The target is acylphosphatase from Clostridium beijerinckii.

Target sequence: MIRYSAIVQGRVQGVGFRYFIQLTACKLSLTGWCKNLMNGNVEIEVQGLENNVLSFVSEIKKGNGFAKVSDIDLNILPVLDGEKKFSIKY

Starting nanobody, numbered sequentially along the chain: QVQLQESGGGLVQAGGSLRLSCAASAAISSFNLMGWYRQAPGKERAAAAAAGRNTPRGAADSVKGRFTISRDNAKNTVYLQMNSLKPEDTAVYYCAALGLSGGFTRYWGQGTQVTVSS

Backbone model:
Amino acid sequence: MIRYSAIVQGRVQGVGFRYFIQLTACKLSLTGWCKNLMNGNVEIEVQGLENNVLSFVSEIKKGNGFAKVSDIDLNILPVLDGEKKFSIKY
Amino acid sequence: QVQLQESGGGLVQAGGSLRLSCAASAAISSFNLMGWYRQAPGKERAAAAAAGRNTPRGAADSVKGRFTISRDNAKNTVYLQMNSLKPEDTAVYYCAALGLSGGFTRYWGQGTQVTVSS
């Protein structure tokens, strides 16, 4: 189990990106959340098996065909107990 | 190709300290995440500490605040300061880097042995 924070930069808001993030996390059995930031970036916290978290980051970098991801700032976080879903925060 | 070379391992008594170094053949500012993993005999390799490009100190110390990661971009080197060492910290310590520019790439060093005697 590992937990990352990710700040995703680029043309990433208003393009269905948060739904893409949630779907990708669910497919990979990951928990956490994502939200739009006022500066135009998307913030993610994601948790699960390390190989699945790394696959998630790879898919997020590729985007959904509409989002243009220019960079991702990654950091490791403490694992949370009892997190059961991946949510979109507003 | 990026090469990572660890150094600074060795034998130390319990309660002692070591500082591991990881020299990179490319600018470490280009990696999205750098960190240290460890593998004890008969165990899986596990994350010990990691830091992103914009974190001057490691964002999480995974060993109860005893380990501190730092980056020196000018020297292309990542450090792991290990304090209050215990016999259970005995492992091979690996430097690792994750780059997302131009695709997803993960690089590993060759490892350095840390042995903590009681």

All structures and effects described here come from computational prediction, and none has been confirmed by experiment.

## Round 1: Ser101→Gly

The substitution Ser101→Gly in the binder's CDR3 is predicted to destabilize the complex. Neither residue makes steady contact with the target, although the binder's framework residue Ala60 loses its packing against target Ile76. Glycine may loosen the loop, but the local contacts do not explain the result. The starting design remains the reference, the best design so far.

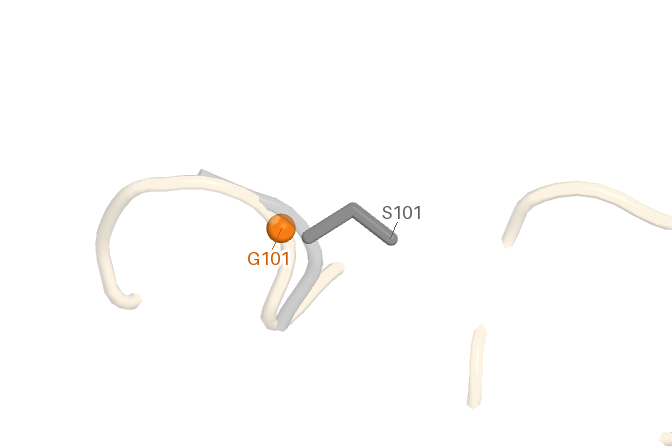
Ser101→Gly, with no target residue near enough to draw; in close-ups the old side chain is gray, the new one orange and target residues blue. In every panel, a dashed line is a polar contact in that particular model; the text goes by what most predictions agree on, which may be fewer bonds.

## Round 2: Leu33→Phe

With Leu33→Phe in CDR1, predicted binding is much weaker. Leucine packs against target Tyr4 and Leu74, both on strands, whereas the phenylalanine variant has no reliably modelled binding position. Both side chains are hydrophobic, so the likely difficulty is shape: a rigid ring may not fit where a branched chain does.

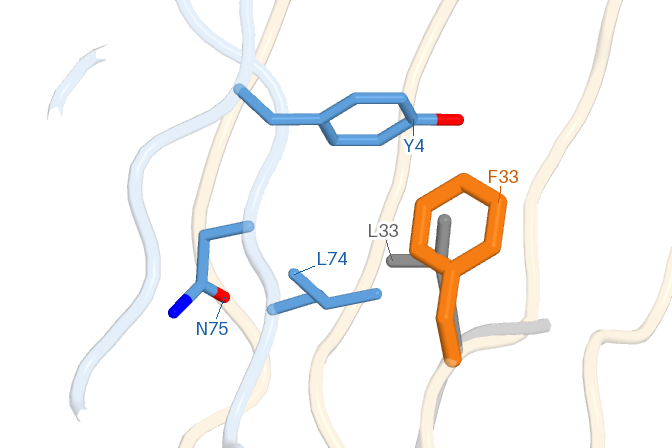
Leu33→Phe beside target Tyr4, Leu74 and Asn75.

## Round 3: Leu33→Asp

The predicted effect of Leu33→Asp is strongly negative. The model can no longer place the binder with confidence. Aspartate branches much as leucine does, but burying its charge against target Tyr4 and Leu74 would mean shedding water with little in return. Together with round 2, this suggests that the site selects for both shape and nonpolar character.

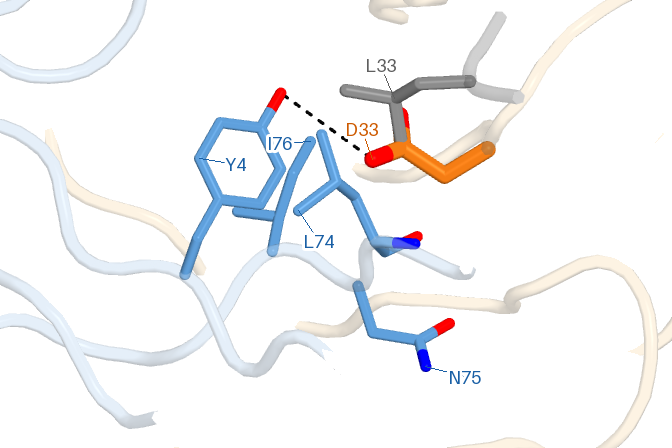
Leu33→Asp near target Tyr4, Leu74, Asn75 and Ile76.

## Round 4: Arg53→Pro

Predicted affinity decreases sharply with Arg53→Pro in CDR2. In the reference, arginine forms a salt bridge with target Asp71, and without it no dependable arrangement of the complex emerges. Proline removes the charge and also restricts the backbone, so either change could be responsible.

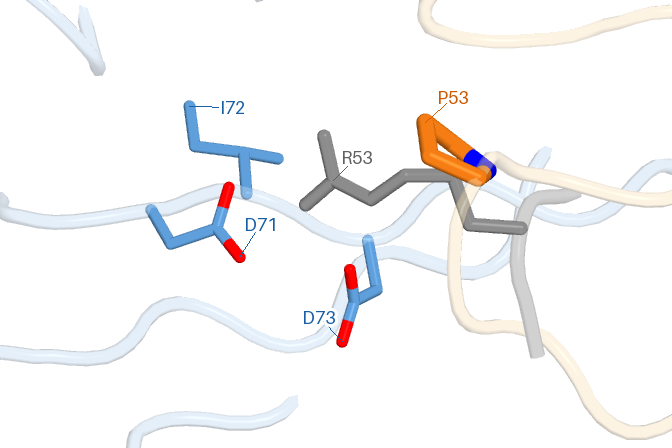
Arg53→Pro near target Asp71, Ile72 and Asp73.

## Round 5: Arg57→Ser and Phe104→Tyr

Combining Arg57→Ser in CDR2 with Phe104→Tyr in CDR3 leaves predicted binding essentially unchanged. Position 57 has no steady target contact before or after, and tyrosine rests on the same helical target residues as phenylalanine, Leu54 and Ser58. Elsewhere, binder Leu98 gains contact with target Leu54, while binder Ala60 leaves target Ile76. The substitutions could be individually neutral or could offset each other. Neither is kept.

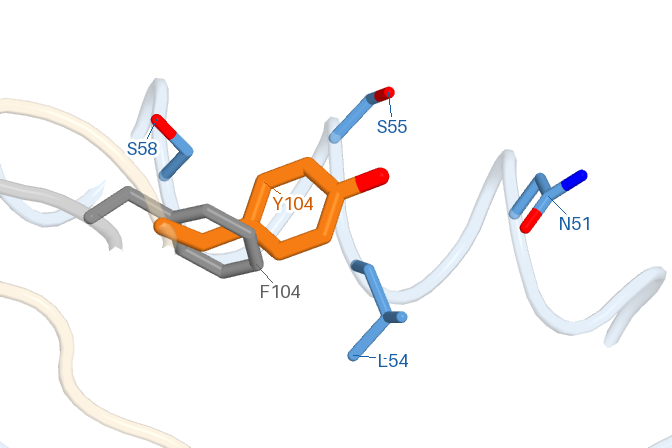
Phe104→Tyr with target Asn51, Leu54, Ser55 and Ser58.

## Round 6: Arg53→Val

Arg53→Val is predicted to destabilize the complex severely, and the binder's placement again becomes uncertain. Valine constrains the backbone far less than proline, yet it likewise cannot pair with target Asp71. The lost salt bridge is therefore the simplest explanation for both results.

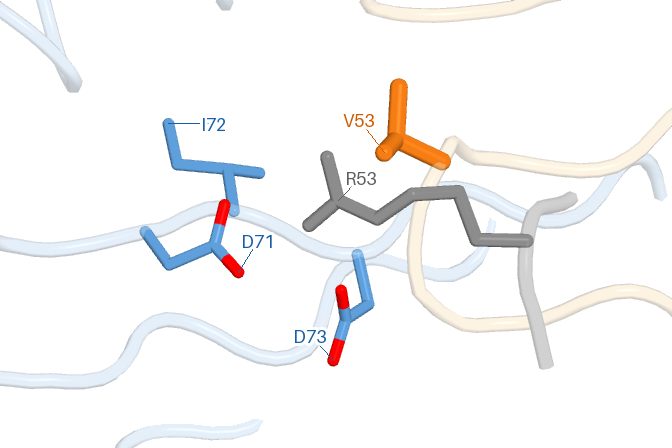
Arg53→Val near target Asp71, Ile72 and Asp73.

## Round 7: Leu33→Gly and Phe104→His

For Leu33→Gly together with Phe104→His, the predicted effect is strongly negative. No credible binding arrangement is found. Glycine leaves no side chain to meet target Tyr4 and Leu74, and histidine offers a smaller, more polar ring to target Leu54 and Ser58. Both could cost hydrophobic packing, but their contributions cannot be separated.

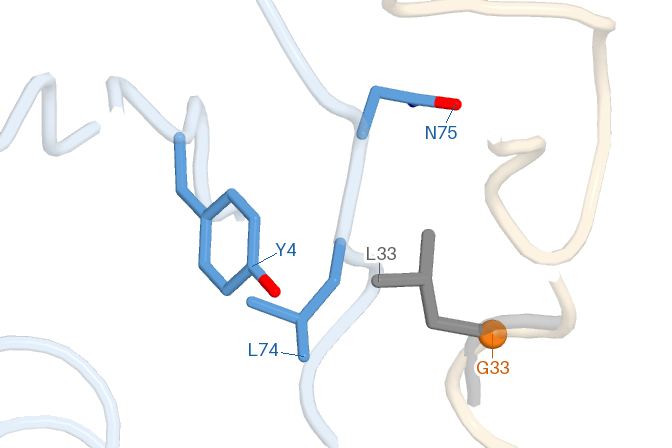
Leu33→Gly, overlaid on the reference pose, with target Tyr4, Leu74 and Asn75.

## Round 8: Asn32→Met

Predicted binding is far weaker after Asn32→Met in CDR1. Asparagine makes a hydrogen bond to the backbone of target Ile72, while the methionine variant cannot be positioned reliably. A longer, nonpolar side chain may be poorly suited to the exposed polar groups of this strand.

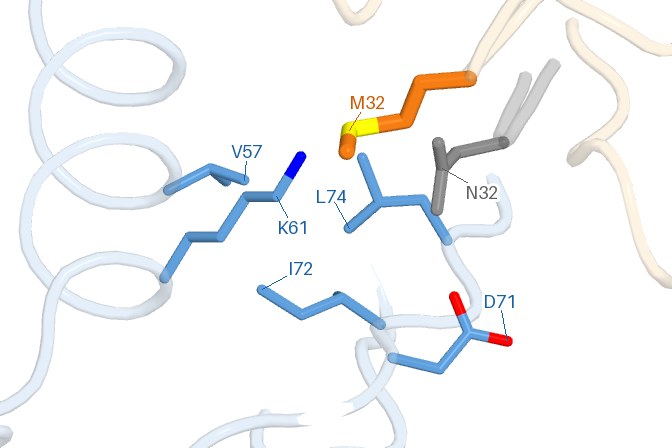
Asn32→Met among target Val57, Lys61, Asp71, Ile72 and Leu74.

## Round 9: Asn32→Ser and Leu33→Gly

The pair Asn32→Ser and Leu33→Gly causes a large decrease in predicted affinity, and the modelled complex is unreliable. Serine is polar but may not reach the backbone of target Ile72, and glycine gives up the packing on target Tyr4 and Leu74. Given the sensitivity of position 33, this round says little about serine itself.

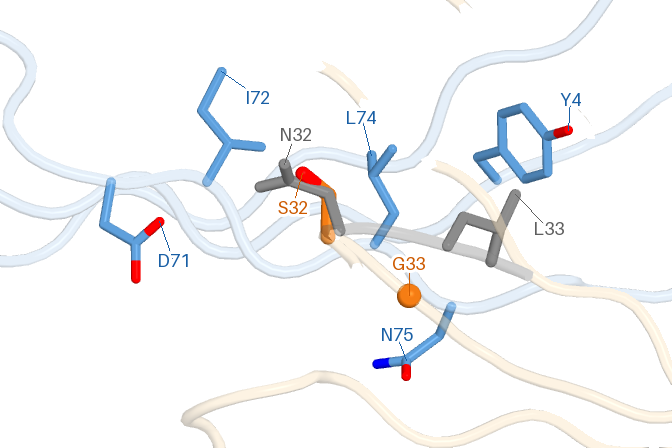
Asn32→Ser and Leu33→Gly near target Tyr4, Asp71, Ile72, Leu74 and Asn75.

## Round 10: Gly52→Asp

Gly52→Asp in CDR2 is predicted to destabilize the complex greatly. The glycine backbone forms a hydrogen bond with target Asn75, whereas the variant has no well-defined position on the target. So close an approach probably leaves little room for a side chain, and aspartate also adds negative charge to a loop facing an acidic strand.

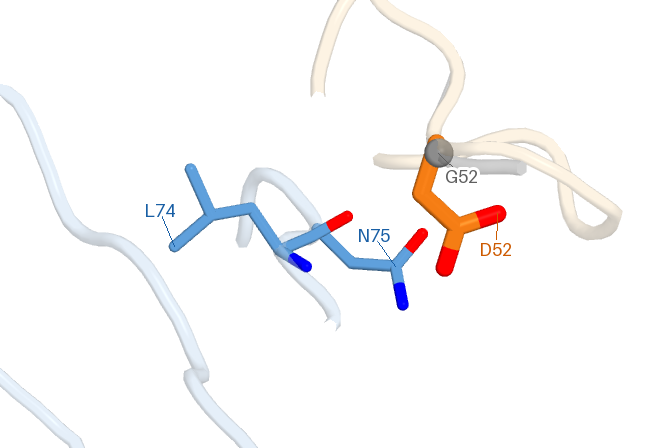
Gly52→Asp, overlaid on the reference pose, with target Leu74 and Asn75.

## Round 11: Asn32→His and Gly99→Arg

With Asn32→His in CDR1 and Gly99→Arg in CDR3, predicted affinity increases. Histidine gives up the hydrogen bond to target Ile72 and only grazes target Lys61, Asp71, Ile72 and Leu74, so that bond is apparently dispensable. Arg99, like the glycine before it, has no steady target contact.

Other contacts shift. Binder Leu98 now packs on target Leu54, and binder Phe104 trades target Ser58 for Ser55. Binder Ala60 and Leu100 lose contact with target Ile76 and Ile72, respectively. The gain may reflect a reseating of CDR3 on the helix, but it cannot be assigned to either substitution. Both enter the new reference.

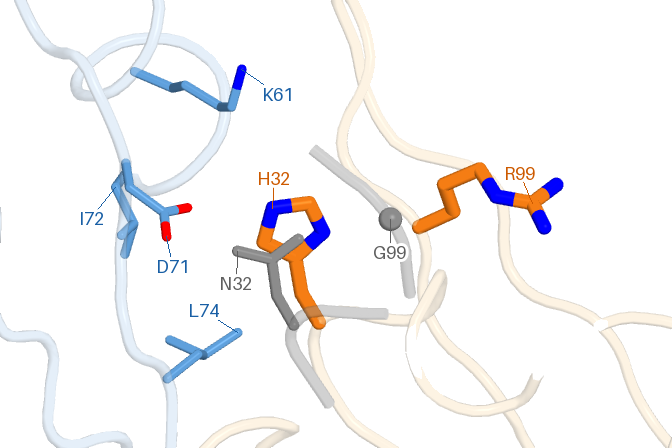
Asn32→His and Gly99→Arg, with target Lys61, Asp71, Ile72 and Leu74.

## Round 12: Thr55→Ile

Thr55→Ile in CDR2 has a negative predicted effect. Threonine, hydrogen-bonded to target Asn75 in the starting design, only brushes it in the current reference, and isoleucine does the same. The contacts thus offer no clear explanation, though a hydroxyl may suit this polar neighbor better than a hydrocarbon. Threonine stays.

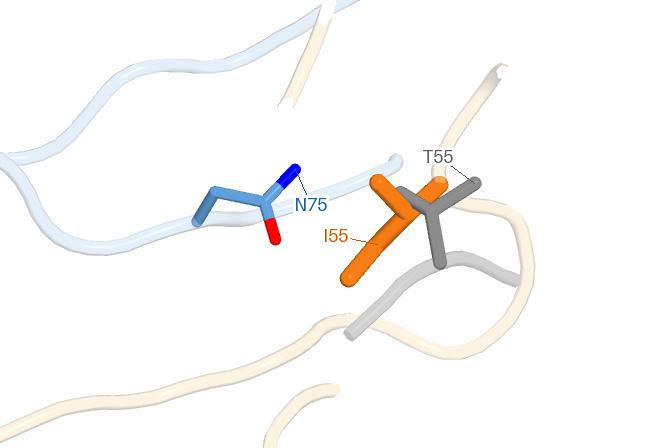
Thr55→Ile beside target Asn75.

## Round 13: Leu33→Trp and Ala50→Val

Predicted binding becomes much weaker when Leu33→Trp in CDR1 accompanies Ala50→Val in CDR2. The model finds no convincing placement. Both substitutions add bulk where packing already exists, against target Tyr4 and Leu74 for position 33 and target Ile76 for position 50. Crowding by tryptophan would agree with round 2, but valine's share is unknown.

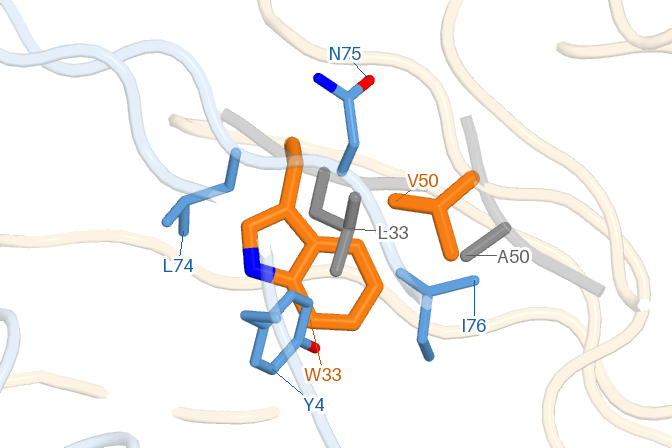
Leu33→Trp and Ala50→Val near target Tyr4, Leu74, Asn75 and Ile76.

## Round 14: Ala59→Tyr

Ala59→Tyr in CDR2 is predicted to stabilize the complex. Alanine makes only glancing contact with target Ile76, and tyrosine extends this light contact to Pro78 in the adjoining target loop. Larger changes occur nearby: the backbones of binder Pro56 and Gly58 form hydrogen bonds with target Asn75, replacing the one from binder Gly52, and binder Thr55 packs against target Asp73. Tyrosine therefore seems to act mainly by resettling CDR2 along the strand. This variant becomes the reference.

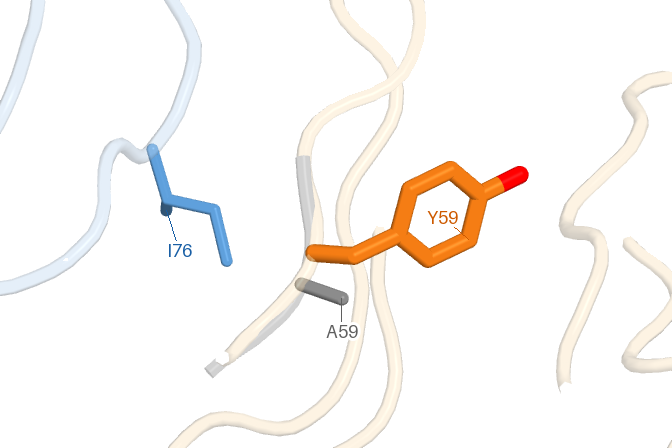
Ala59→Tyr beside target Ile76.

## Round 15: Phe104→Tyr

Made alone in the current reference, Phe104→Tyr gives stronger predicted binding. Phenylalanine packs on target Leu54 and Ser55, and tyrosine keeps both contacts while recovering Ser58. An aromatic ring with a polar tip plausibly suits a helical face that mixes leucine with serines. The neutral result in round 5 may reflect the accompanying Arg57→Ser or the earlier background. Tyr104 is carried forward.

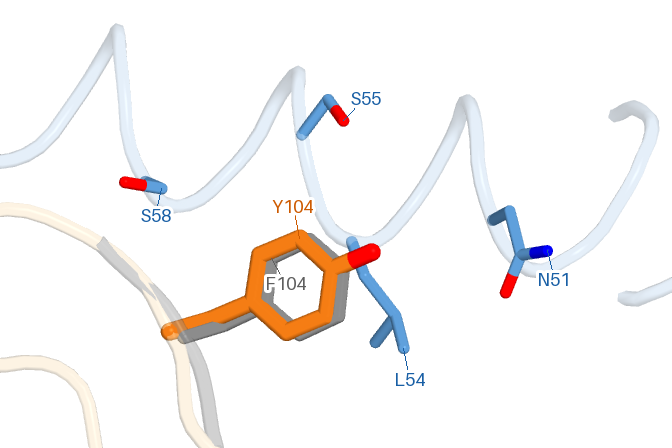
Phe104→Tyr against target Asn51, Leu54, Ser55 and Ser58.

## Round 16: Leu33→Gln and Gly102→Asp

Predicted affinity decreases steeply with Leu33→Gln in CDR1 and Gly102→Asp in CDR3. The binder's position is no longer well determined. Glutamine brings a polar amide to target Tyr4 and Leu74, while aspartate may disturb the loop shape that lets the Gly102 backbone form a hydrogen bond with target Lys62. Either could account for the loss, and neither is kept.

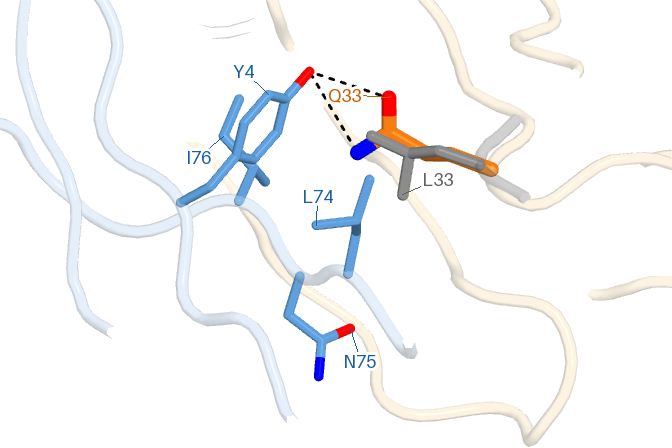
Leu33→Gln near target Tyr4, Leu74, Asn75 and Ile76.

## What the predictions favor

The best design is the reference from round 15, carrying Asn32→His, Ala59→Tyr, Gly99→Arg and Phe104→Tyr. Its interface is modelled with confidence, and its predicted binding is much stronger than that of the starting design.

Final sequence: QVQLQESGGGLVQAGGSLRLSCAASAAISSFHLMGWYRQAPGKERAAAAAAGRNTPRGYADSVKGRFTISRDNAKNTVYLQMNSLKPEDTAVYYCAALRLSGGYTRYWGQGTQVTVSS

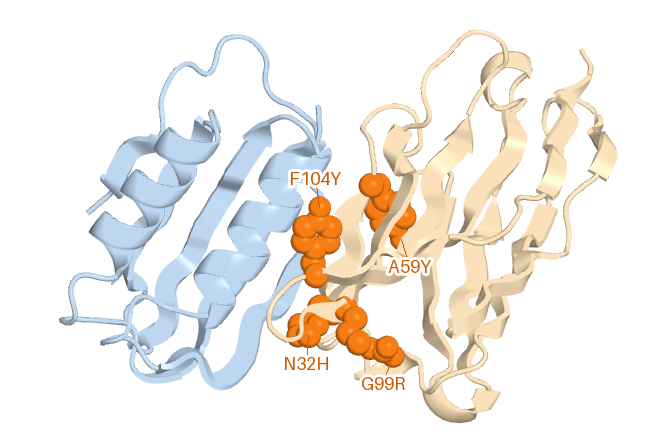
The final complex, with the target pale blue, the binder pale orange and side chains that differ from the start as orange spheres.

Along the target's strands, the predictions favor leucine at binder position 33 against Tyr4 and Leu74, and arginine at 53 opposite Asp71. Binder Ala50 packs on target Ile76, Asn54 forms a hydrogen bond with target Asp73, and the CDR2 backbone engages target Asn75, apparently helped by Tyr59.

On the helix, binder Leu98, Leu100 and Tyr104 cover the target surface from Leu54 to Lys61, with His32 also resting on Lys61. Binder Tyr37 and Arg106 supply a hydrogen bond and a salt bridge to target Glu50, and the backbones of binder Gly102 and Gly103 bond to target Lys62 and Ser58, respectively. Many of these contacts are untested by substitution.

The predictions argue most strongly against replacing binder Leu33, removing the charge of Arg53, or introducing methionine at 32 or aspartate at 52, and less strongly against isoleucine at 55 and glycine at 101. Overall, they favor closely fitted hydrophobic side chains, arginines facing the target's Glu50 and Asp71, and loops whose backbones can approach closely enough to form hydrogen bonds.